The target is an anti-sigma factor antagonist from a Verrucomicrobiota bacterium, and the binder is a nanobody.

Target sequence: MQIIVKKKDPAIILSIHGHFNAGDAPEFERIFNQHLDAGERRFVLNMAELTLINSAGLCSILATAKKIKERDGNLVVCALQGEALKVFEISGFTALFSLYPTEAAALKQV

Starting nanobody: DVQLVESGGGLVQPGGSLRLSCAASESIRSYLLMAWYRQGPGEQRELVAVILRDGDTFYADSVKGRFTISRDNAKNMVYLLMSNLRPEDTAVYYCNRGIDSPWGQGTQVTVSS

This is the structural model for those sequences.
Amino acid sequence: MQIIVKKKDPAIILSIHGHFNAGDAPEFERIFNQHLDAGERRFVLNMAELTLINSAGLCSILATAKKIKERDGNLVVCALQGEALKVFEISGFTALFSLYPTEAAALKQV
Amino acid sequence: DVQLVESGGGLVQPGGSLRLSCAASESIRSYLLMAWYRQGPGEQRELVAVILRDGDTFYADSVKGRFTISRDNAKNMVYLLMSNLRPEDTAVYYCNRGIDSPWGQGTQVTVSS
Repeated sequence: MQIIVKKKDPAIILSIHGHFNAGDAPEFERIFNQHLDAGERRFVLNMAELTLINSAGLCSILATAKKIKERDGNLVVCALQGEALKVFEISGFTALFSLYPTEAAALKQV
Repeated sequence: DVQLVESGGGLVQPGGSLRLSCAASESIRSYLLMAWYRQGPGEQRELVAVILRDGDTFYADSVKGRFTISRDNAKNMVYLLMSNLRPEDTAVYYCNRGIDSPWGQGTQVTVSS
């Protein structure tokens, strides 16, 4: 898993590349905690390059979204596609997130 | 494979309450998540609530503030406390581990005046 971070004031965009599994959860959570502690509150999670995710990855994203909300922030998700989208749909987790088809749409709503 | 047996469903009037139970055939202590799903007449199965191993809970918008998921690791039980029930809550309710887990028979909840 690789995470690319870019800033589009007032939001921060995190793009996930590759596979998100149990071994990747600590790094994902660390990066979000770092930005939360620095005062960021509006987060876009861009999934366009996410190829595969399992239960550990889903749980990690949920836990992160809750932590952000507890700090009066917001996390939105965009560009979910392919096999990762199927995992979200099969699990029903699409109902737990604010999902947008594009990064531009997500930025309007974050 | 774990067997999951749902119970506690029934007929209830609008505004009523029910507690659903999910009995697991093995220890659930190590499960990363447990969830409740429901399937209404002619509808696809939808997620209702999730509880993570650390106790964090998440709910579909349609049930927030009305439903409470909980787990009892010592008894290998997962619960769904449903309050202020509405006709649109009528469904067969299932518990599950989320991904790659077999489905039980479910328990029918009917909300009708």

Everything said here about structure or binding was computed by models, and none of it has been measured in the laboratory.

### p.Leu33Phe

The first design made one swap in the starting nanobody, p.Leu33Phe in CDR1, and came out ahead in the prediction. The binder's Leu33 had rested against the target's Cys59. Phe33 kept that contact and also reached Phe93 of the target, while Ile99 in the binder's CDR3 lost its contact with the target's Ser91. A likely reason for the gain is that the larger aromatic ring covered more of an apolar patch. This design became the template.

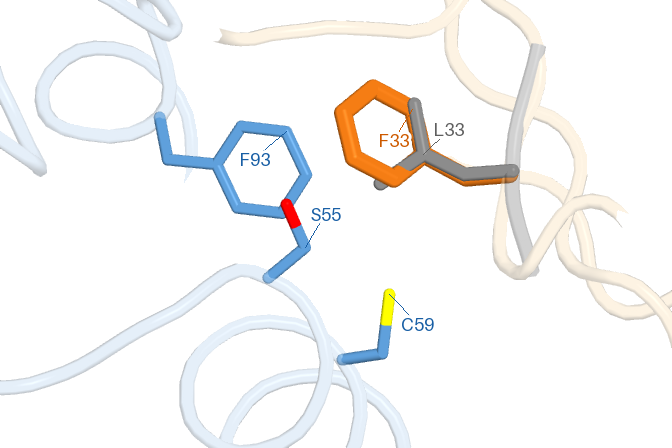
Close-up of p.Leu33Phe, with the old side chain in gray, the new one in orange and the target's Ser55, Cys59 and Phe93 in blue. In every panel, a dashed line is a polar contact in that particular model; a bond that most other predictions lack is treated as absent in the text.

### p.Leu32Tyr

Next came p.Leu32Tyr, the neighboring CDR1 position, and this design too was a better predicted binder than the template. Leu32 had lain against the target's Ser55 and Ala56; Tyr32 held both and added Cys59. Around it, the binder's Phe33 and Ile99 each gained contact with Ser55, while Leu47 in the framework gave up Phe93. Tyrosine probably suited this mixed surface because it offers an aromatic ring together with a polar hydroxyl. The swap was carried forward.

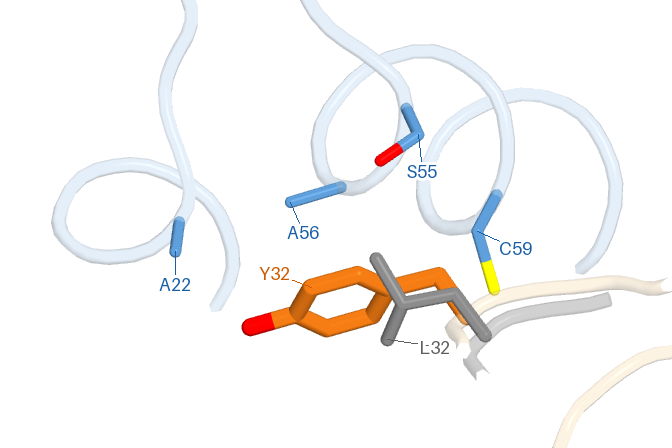
Close-up of p.Leu32Tyr beside the target's Ala22, Ser55, Ala56 and Cys59.

### p.Phe58Arg + p.Gly98Asn

This design paired p.Phe58Arg in CDR2 with p.Gly98Asn in CDR3. It was expected to be a much weaker binder, and the template stayed as it was. Phe58 had packed against the target's Leu62, Lys66 and Leu96. Arg58 still touched Lys66 and Leu96, and its side chain hydrogen-bonded to the backbone of Leu62. Asn98 met Ser55, where Gly98 had only skimmed Ile90 and Ser91. One plausible cost was placing a positive charge beside the target's own Lys66, but the pairing leaves each swap's share unknown.

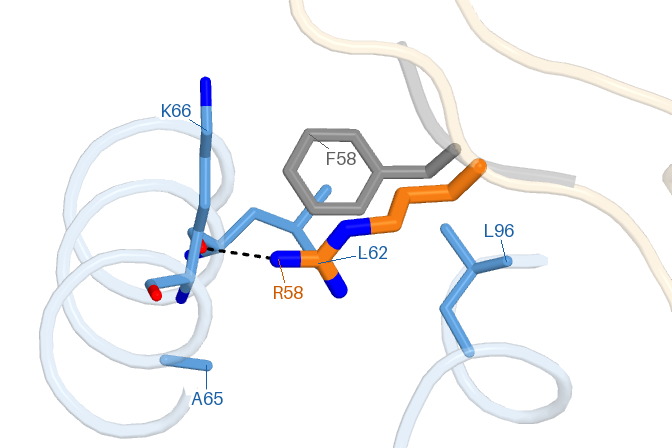
Close-up of p.Phe58Arg near the target's Leu62, Ala65, Lys66 and Leu96.

### p.Tyr59Met

The single swap p.Tyr59Met, in CDR2, left predicted binding about level with the template, which was kept. Tyr59 sat at the rim of the interface, only just within reach of the target's Leu96, and Met59 was placed no closer. With so little contact before or after, the side chain here probably had little to contribute.

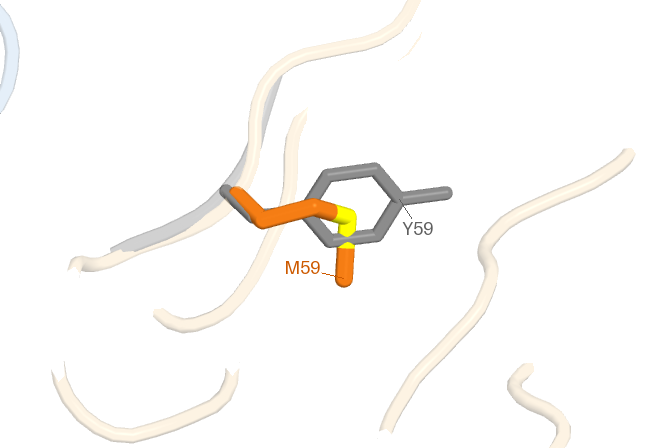
Close-up of p.Tyr59Met, where no target residue lies close enough to be drawn.

### p.Tyr31Phe

In CDR1, p.Tyr31Phe removed a hydroxyl group and nothing else. The prediction put the design on a par with the template, so nothing was carried forward. Neither Tyr31 nor Phe31 had a lasting contact with the target, which fits the flat result. The one change was elsewhere: the binder's Ile99 picked up the target's Asn54, with no visible benefit.

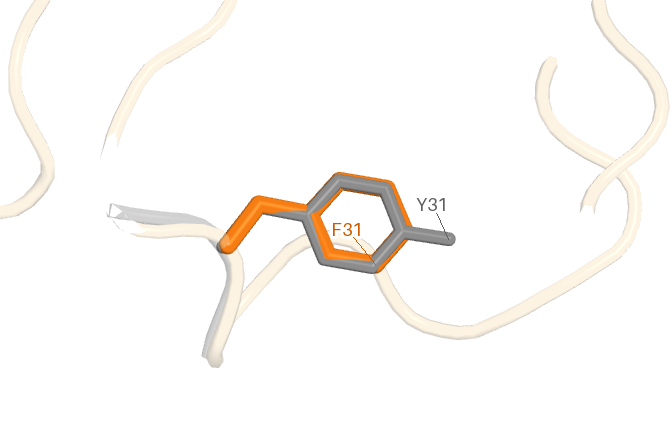
Close-up of p.Tyr31Phe, with no target residue near enough to be drawn.

### p.Val50Trp

The swap p.Val50Trp put the largest natural side chain at a CDR2 position, and the design came out far behind in the prediction. The template was retained. Val50 had packed against the target's Phe93. For Trp50 the model settled on no reliable placement of the binder, so there are no new contacts to interpret. Size is the likeliest problem, since tryptophan is much bulkier than valine.

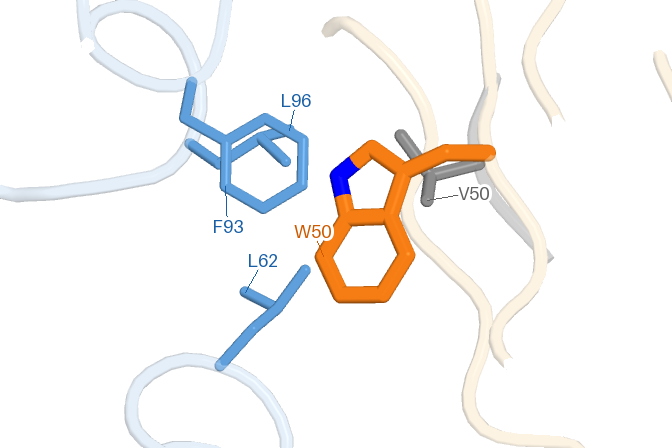
Close-up of p.Val50Trp, laid onto the earlier design's pose, near the target's Leu62, Phe93 and Leu96.

### p.Phe33Asp + p.Val50Gly

Two swaps were made together here, p.Phe33Asp in CDR1 and p.Val50Gly in CDR2. The result was a far poorer predicted binder, and the template did not change. In the template, Phe33 touched the target's Ser55 and Phe93, and Val50 also touched Phe93. Again the model gave no dependable pose. Both swaps removed apolar surface facing Phe93, which may explain the drop, though this design cannot say which mattered more.

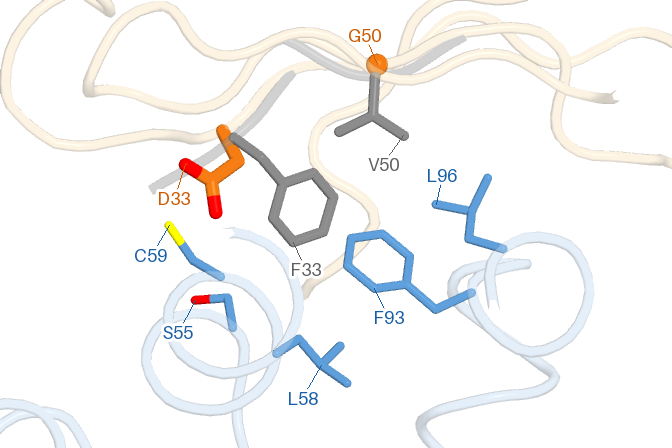
Close-up of p.Phe33Asp + p.Val50Gly, laid onto the earlier design's pose, with the target's Ser55, Leu58, Cys59, Phe93 and Leu96.

### p.Tyr32Thr + p.Gly98Met

This design joined p.Tyr32Thr in CDR1 to p.Gly98Met in CDR3, and it was expected to be a much weaker binder than the template, which stood. Thr32 kept the target's Ser55 and Cys59 but lost Ala56. Met98 gained Ser55, Leu58 and Ser91, and the binder's Leu47 regained Phe93. The contacts were therefore not obviously poorer. Loss of the aromatic ring at position 32 may have counted, but the two swaps were not separated.

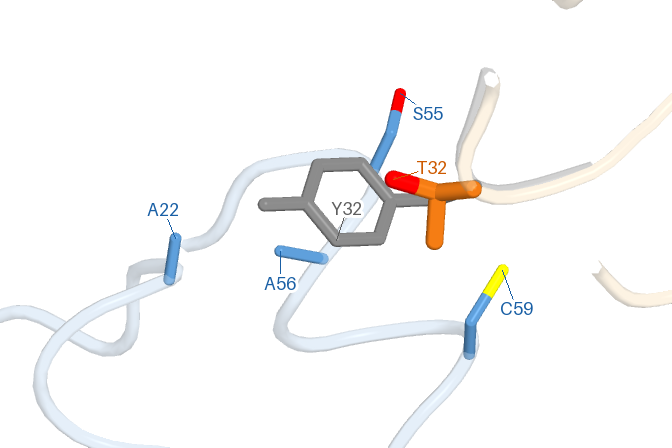
Close-up of p.Tyr32Thr beside the target's Ala22, Ser55, Ala56 and Cys59.

### p.Leu52Arg

With p.Leu52Arg, a charged side chain replaced an apolar one in the middle of CDR2. The design fell far behind in the prediction, and the template was kept. Arg52 touched the same target residues as Leu52, Cys59 and Ala63. Nearby, the binder's Tyr32 exchanged Cys59 for Ala22, Leu47 gained Phe93 and Val50 gained Leu62. Since contacts were not lost overall, the likely fault was the positive charge itself, set against a largely apolar surface.

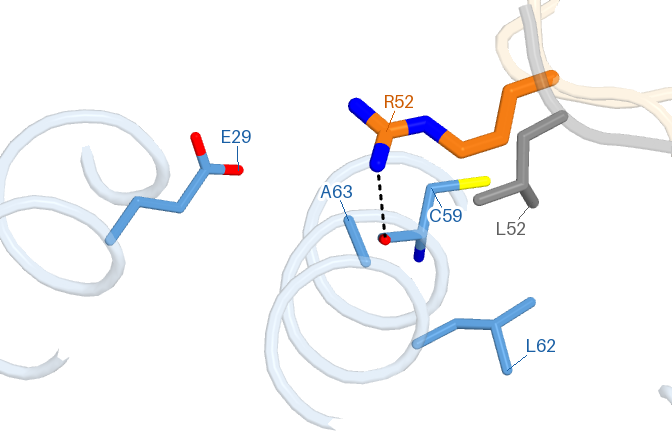
Close-up of p.Leu52Arg near the target's Glu29, Cys59, Leu62 and Ala63.

### p.Tyr59Leu

Position 59 was varied again, this time with p.Tyr59Leu. The design was predicted to bind about as well as the template, and the swap was not adopted. Like the tyrosine, Leu59 only grazed the target's Leu96. An aliphatic side chain in place of an aromatic one made no clear difference at this edge.

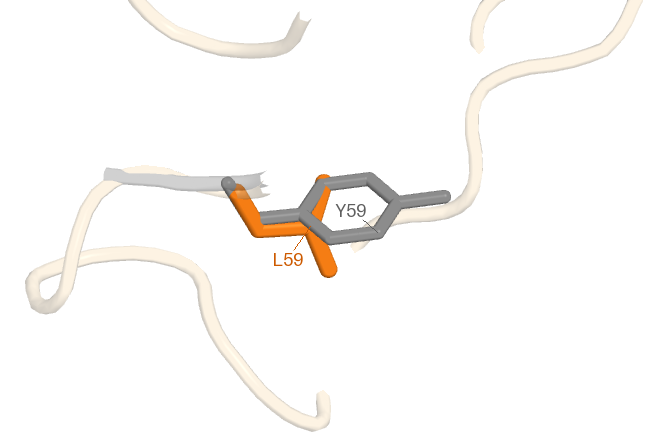
Close-up of p.Tyr59Leu, again with no target residue close enough to be drawn.

### p.Phe33Asp

Here p.Phe33Asp was made on its own, with Val50 left in place. It was a far poorer predicted binder, so Phe33 stayed in the template. Asp33 touched the target's Cys59 but lost Ser55 and Phe93. The binder's Tyr32 also lost all three of its contacts, Ser55, Ala56 and Cys59, while Leu47 gained Phe93. A small, negatively charged side chain is a poor replacement for an aromatic ring facing Phe93, and this swap alone was enough for a large predicted loss.

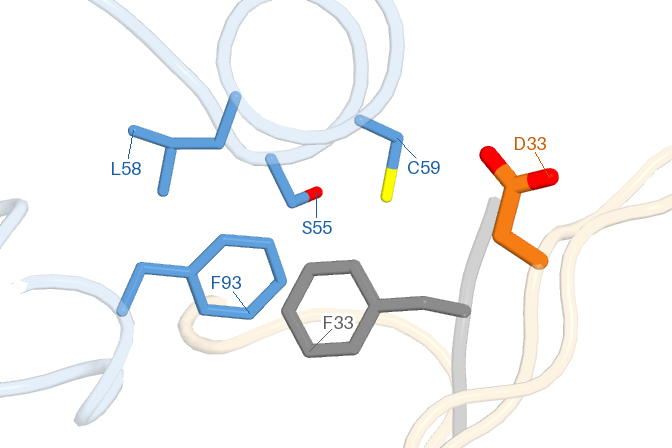
Close-up of p.Phe33Asp near the target's Ser55, Leu58, Cys59 and Phe93.

### p.Phe58Trp + p.Ile99Thr

This design combined p.Phe58Trp in CDR2 with p.Ile99Thr in CDR3. It came out behind in the prediction, by a plain margin, and the template was unchanged. Trp58 kept the target's Leu62 and Lys66 but exchanged Leu96 for Ala65. Thr99 held only Ser55, where Ile99 had also met Leu58 and Ser91. The salt bridge between the binder's Asp56 and the target's Lys66 disappeared, although Thr57 gained a backbone hydrogen bond to Lys66. Lost apolar contact and the missing salt bridge could both have contributed.

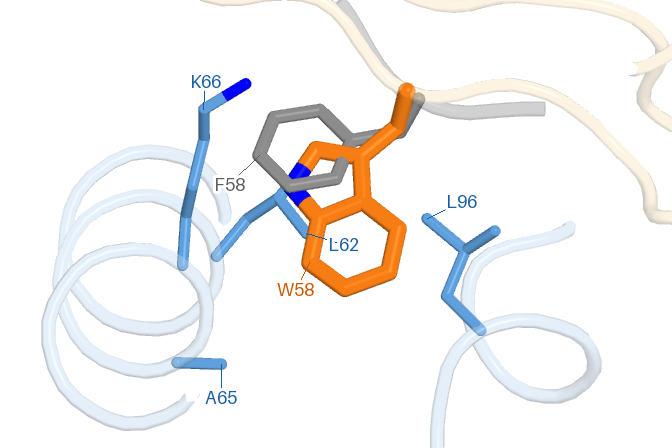
Close-up of p.Phe58Trp beside the target's Leu62, Ala65, Lys66 and Leu96.

### p.Asp54Ser + p.Gly98Asp

The swaps here were p.Asp54Ser in CDR2 and p.Gly98Asp in CDR3. The pair was expected to be a stronger binder than the template and replaced it. Position 54 had no steady target contact before or after. Asp98 packed against the target's Ser55, which Gly98 had not done. The binder's Leu52 gained Leu62, and Ile99 gained a hydrogen bond from its backbone to Ser55. The new contacts lie nearer the CDR3 swap, but neither swap was tried alone, so the credit stays shared.

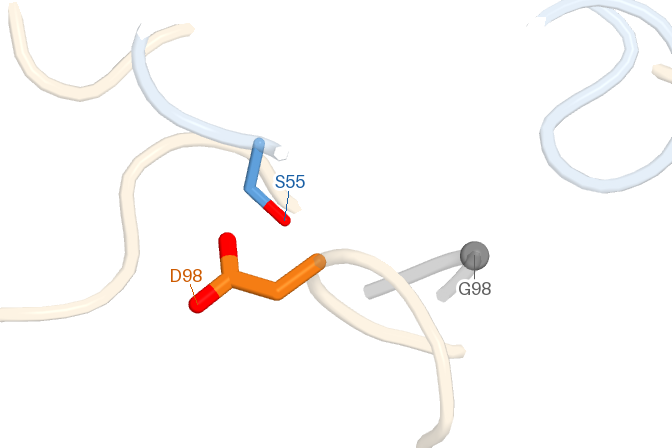
Close-up of p.Gly98Asp near the target's Ser55, with the old binder laid onto the new pose.

### p.Leu52Pro + p.Asp56Pro

Two prolines entered CDR2 together, p.Leu52Pro and p.Asp56Pro, and the design was a far poorer predicted binder. The template held. Leu52 had packed against the target's Cys59, Leu62 and Ala63; Pro52 was left with a marginal touch on Cys59. Pro56 still lay against Lys66 but, having no charge, could not keep Asp56's salt bridge. The binder's Tyr32 lost Cys59 as well. Both losses probably hurt, in proportions this design cannot show.

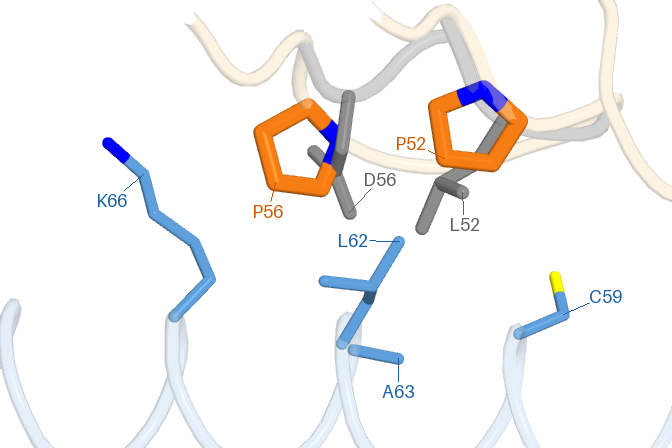
Close-up of p.Leu52Pro + p.Asp56Pro with the target's Cys59, Leu62, Ala63 and Lys66.

### p.Thr57Ser

The swap p.Thr57Ser trimmed one methyl group from a CDR2 side chain. No meaningful change in binding was predicted, and the template kept its threonine. Thr57 had made only slight contact with the target's Lys66, and Ser57 had no steady contact at all. So little was there to lose that a level result is unsurprising.

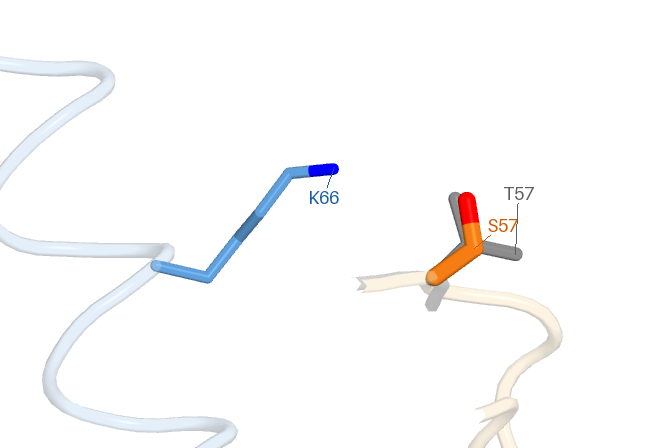
Close-up of p.Thr57Ser near the target's Lys66.

### p.Leu52Trp + p.Thr57Gln

This design carried p.Leu52Trp and p.Thr57Gln, both in CDR2. It fell far behind the template in the prediction and was set aside. The binder was modelled in a different pose, with Trp52 against the target's Leu58, Cys59, Ser91 and Phe93, and Gln57 just reaching Ser55. Trp52 had plenty of contacts, so their number does not explain the result. The bulk of tryptophan may have forced the shift, though the second swap clouds that reading.

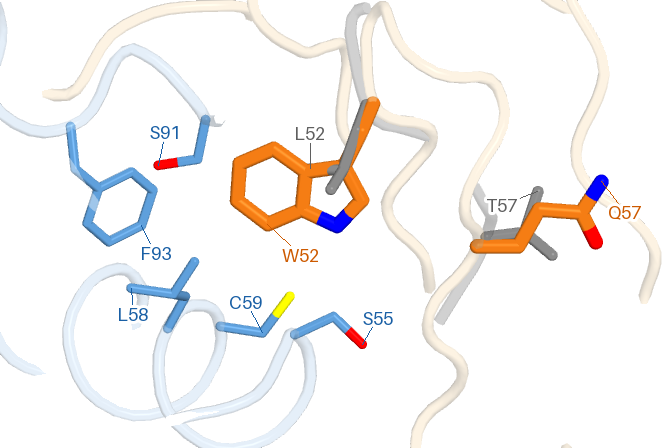
Close-up of p.Leu52Trp + p.Thr57Gln, with the old binder laid onto the new pose, near the target's Ser55, Leu58, Cys59, Ser91 and Phe93.

### p.Tyr59Gly

In p.Tyr59Gly the whole side chain at position 59 was removed. Predicted binding stayed level with the template, which was not altered. Gly59 remained at the fringe of the target's Leu96, much as Tyr59 had been. This suggests that the tyrosine side chain was adding little to the interface.

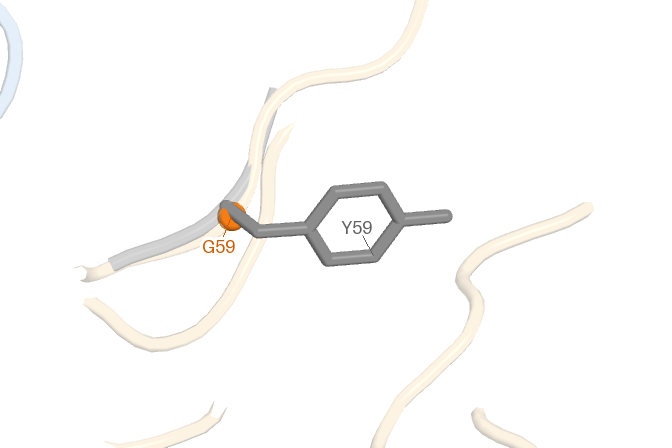
Close-up of p.Tyr59Gly, where no target residue is near enough to be drawn.

### p.Tyr59Trp

The opposite change, p.Tyr59Trp, enlarged the side chain at the same position. It too was predicted to bind about as well as the template, and was not carried forward. Trp59 came no closer to the target's Leu96 than Tyr59 had. Extra aromatic surface probably cannot help where it does not meet the target.

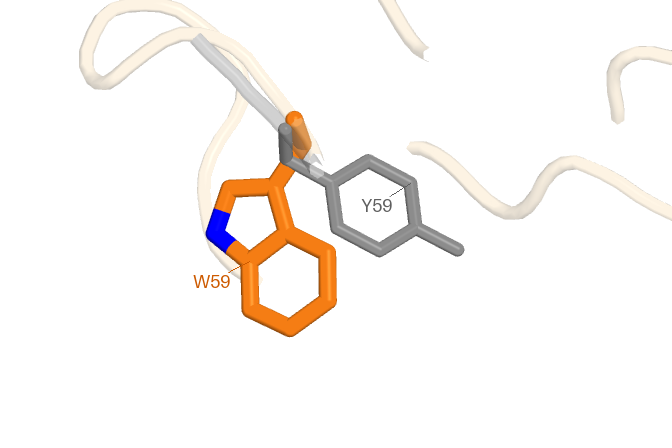
Close-up of p.Tyr59Trp, with no target residue within drawing distance.

### p.Tyr32Leu + p.Ile99Pro

The last design paired p.Tyr32Leu in CDR1 with p.Ile99Pro in CDR3, and it was expected to be a weaker binder than the template. Leu32 kept the target's Ser55 and Ala56 but lost Cys59. Ile99 had packed against Asn54, Ser55, Leu58 and Val87 and hydrogen-bonded to Ser55 through its backbone; Pro99 had only Ile90 and Ser91. The binder's Asp98 also lost Ser55. The drop plausibly reflects this thinner contact around Ser55, with the two swaps' shares unresolved.

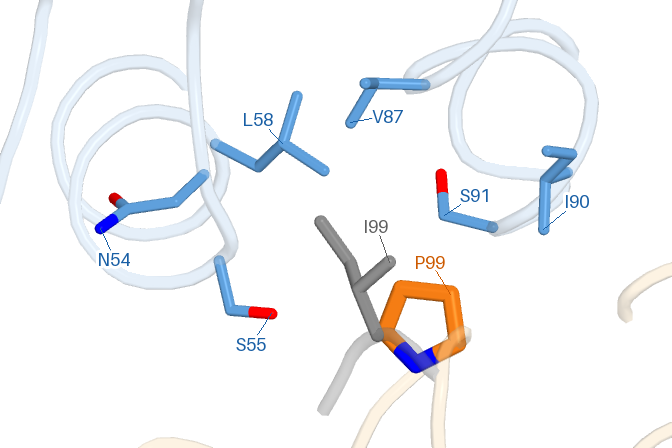
Close-up of p.Ile99Pro near the target's Asn54, Ser55, Leu58, Val87, Ile90 and Ser91.

### The design that led

The template from p.Asp54Ser + p.Gly98Asp was never overtaken. It carries p.Leu32Tyr, p.Leu33Phe, p.Asp54Ser and p.Gly98Asp, and is predicted to bind far better than the starting nanobody.

Final nanobody: DVQLVESGGGLVQPGGSLRLSCAASESIRSYYFMAWYRQGPGEQRELVAVILRSGDTFYADSVKGRFTISRDNAKNMVYLLMSNLRPEDTAVYYCNRDIDSPWGQGTQVTVSS

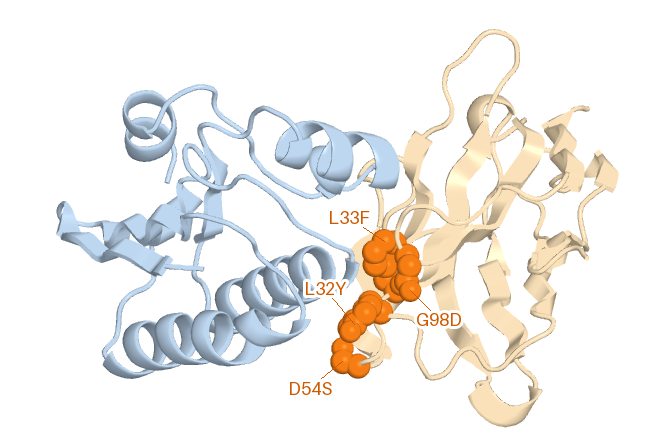
The whole final complex, with the target in pale blue, the binder in pale orange and the side chains that differ from the start shown as orange spheres.

### What this target wants from a binder

The predictions favor a mostly apolar, well-fitted surface against the target's Cys59, Leu62, Phe93 and Leu96, with polar contacts at its edges. At position 33, phenylalanine did better than leucine, and aspartate was strongly disfavored even alone. At 32, tyrosine improved on leucine; threonine and a return to leucine appeared only in weaker pairs.

In CDR2, Leu52 is best left alone: arginine was costly by itself, and proline and tryptophan were costly in pairs. Val50 calls for a modest apolar side chain, since tryptophan failed alone and glycine failed alongside p.Phe33Asp. Phe58 looks worth keeping, though arginine and tryptophan were tried there only in company. Asp56 offers a negative charge to the target's Lys66, and the one design that replaced it did poorly, again with a second swap.

In CDR3, Ile99 serves well as an apolar residue near Ser55 and Leu58; threonine and proline both came with losses, but never alone. Aspartate at 98 belongs to the leading design, yet its benefit cannot be separated from p.Asp54Ser. Asparagine and methionine at 98 also touched Ser55 in designs that did badly, so that contact is no guarantee.

Tyr37, whose side chain hydrogen-bonds to the backbone of the target's Ser91, and Leu47, which lies against Gly92 and Leu96, were never varied and are sensible to keep. Positions 31, 57 and 59 tolerated their single swaps without clear gain or loss, so they offer freedom for other needs. What to avoid is charge or excess bulk in the apolar center, and proline where CDR2 or CDR3 meets the target.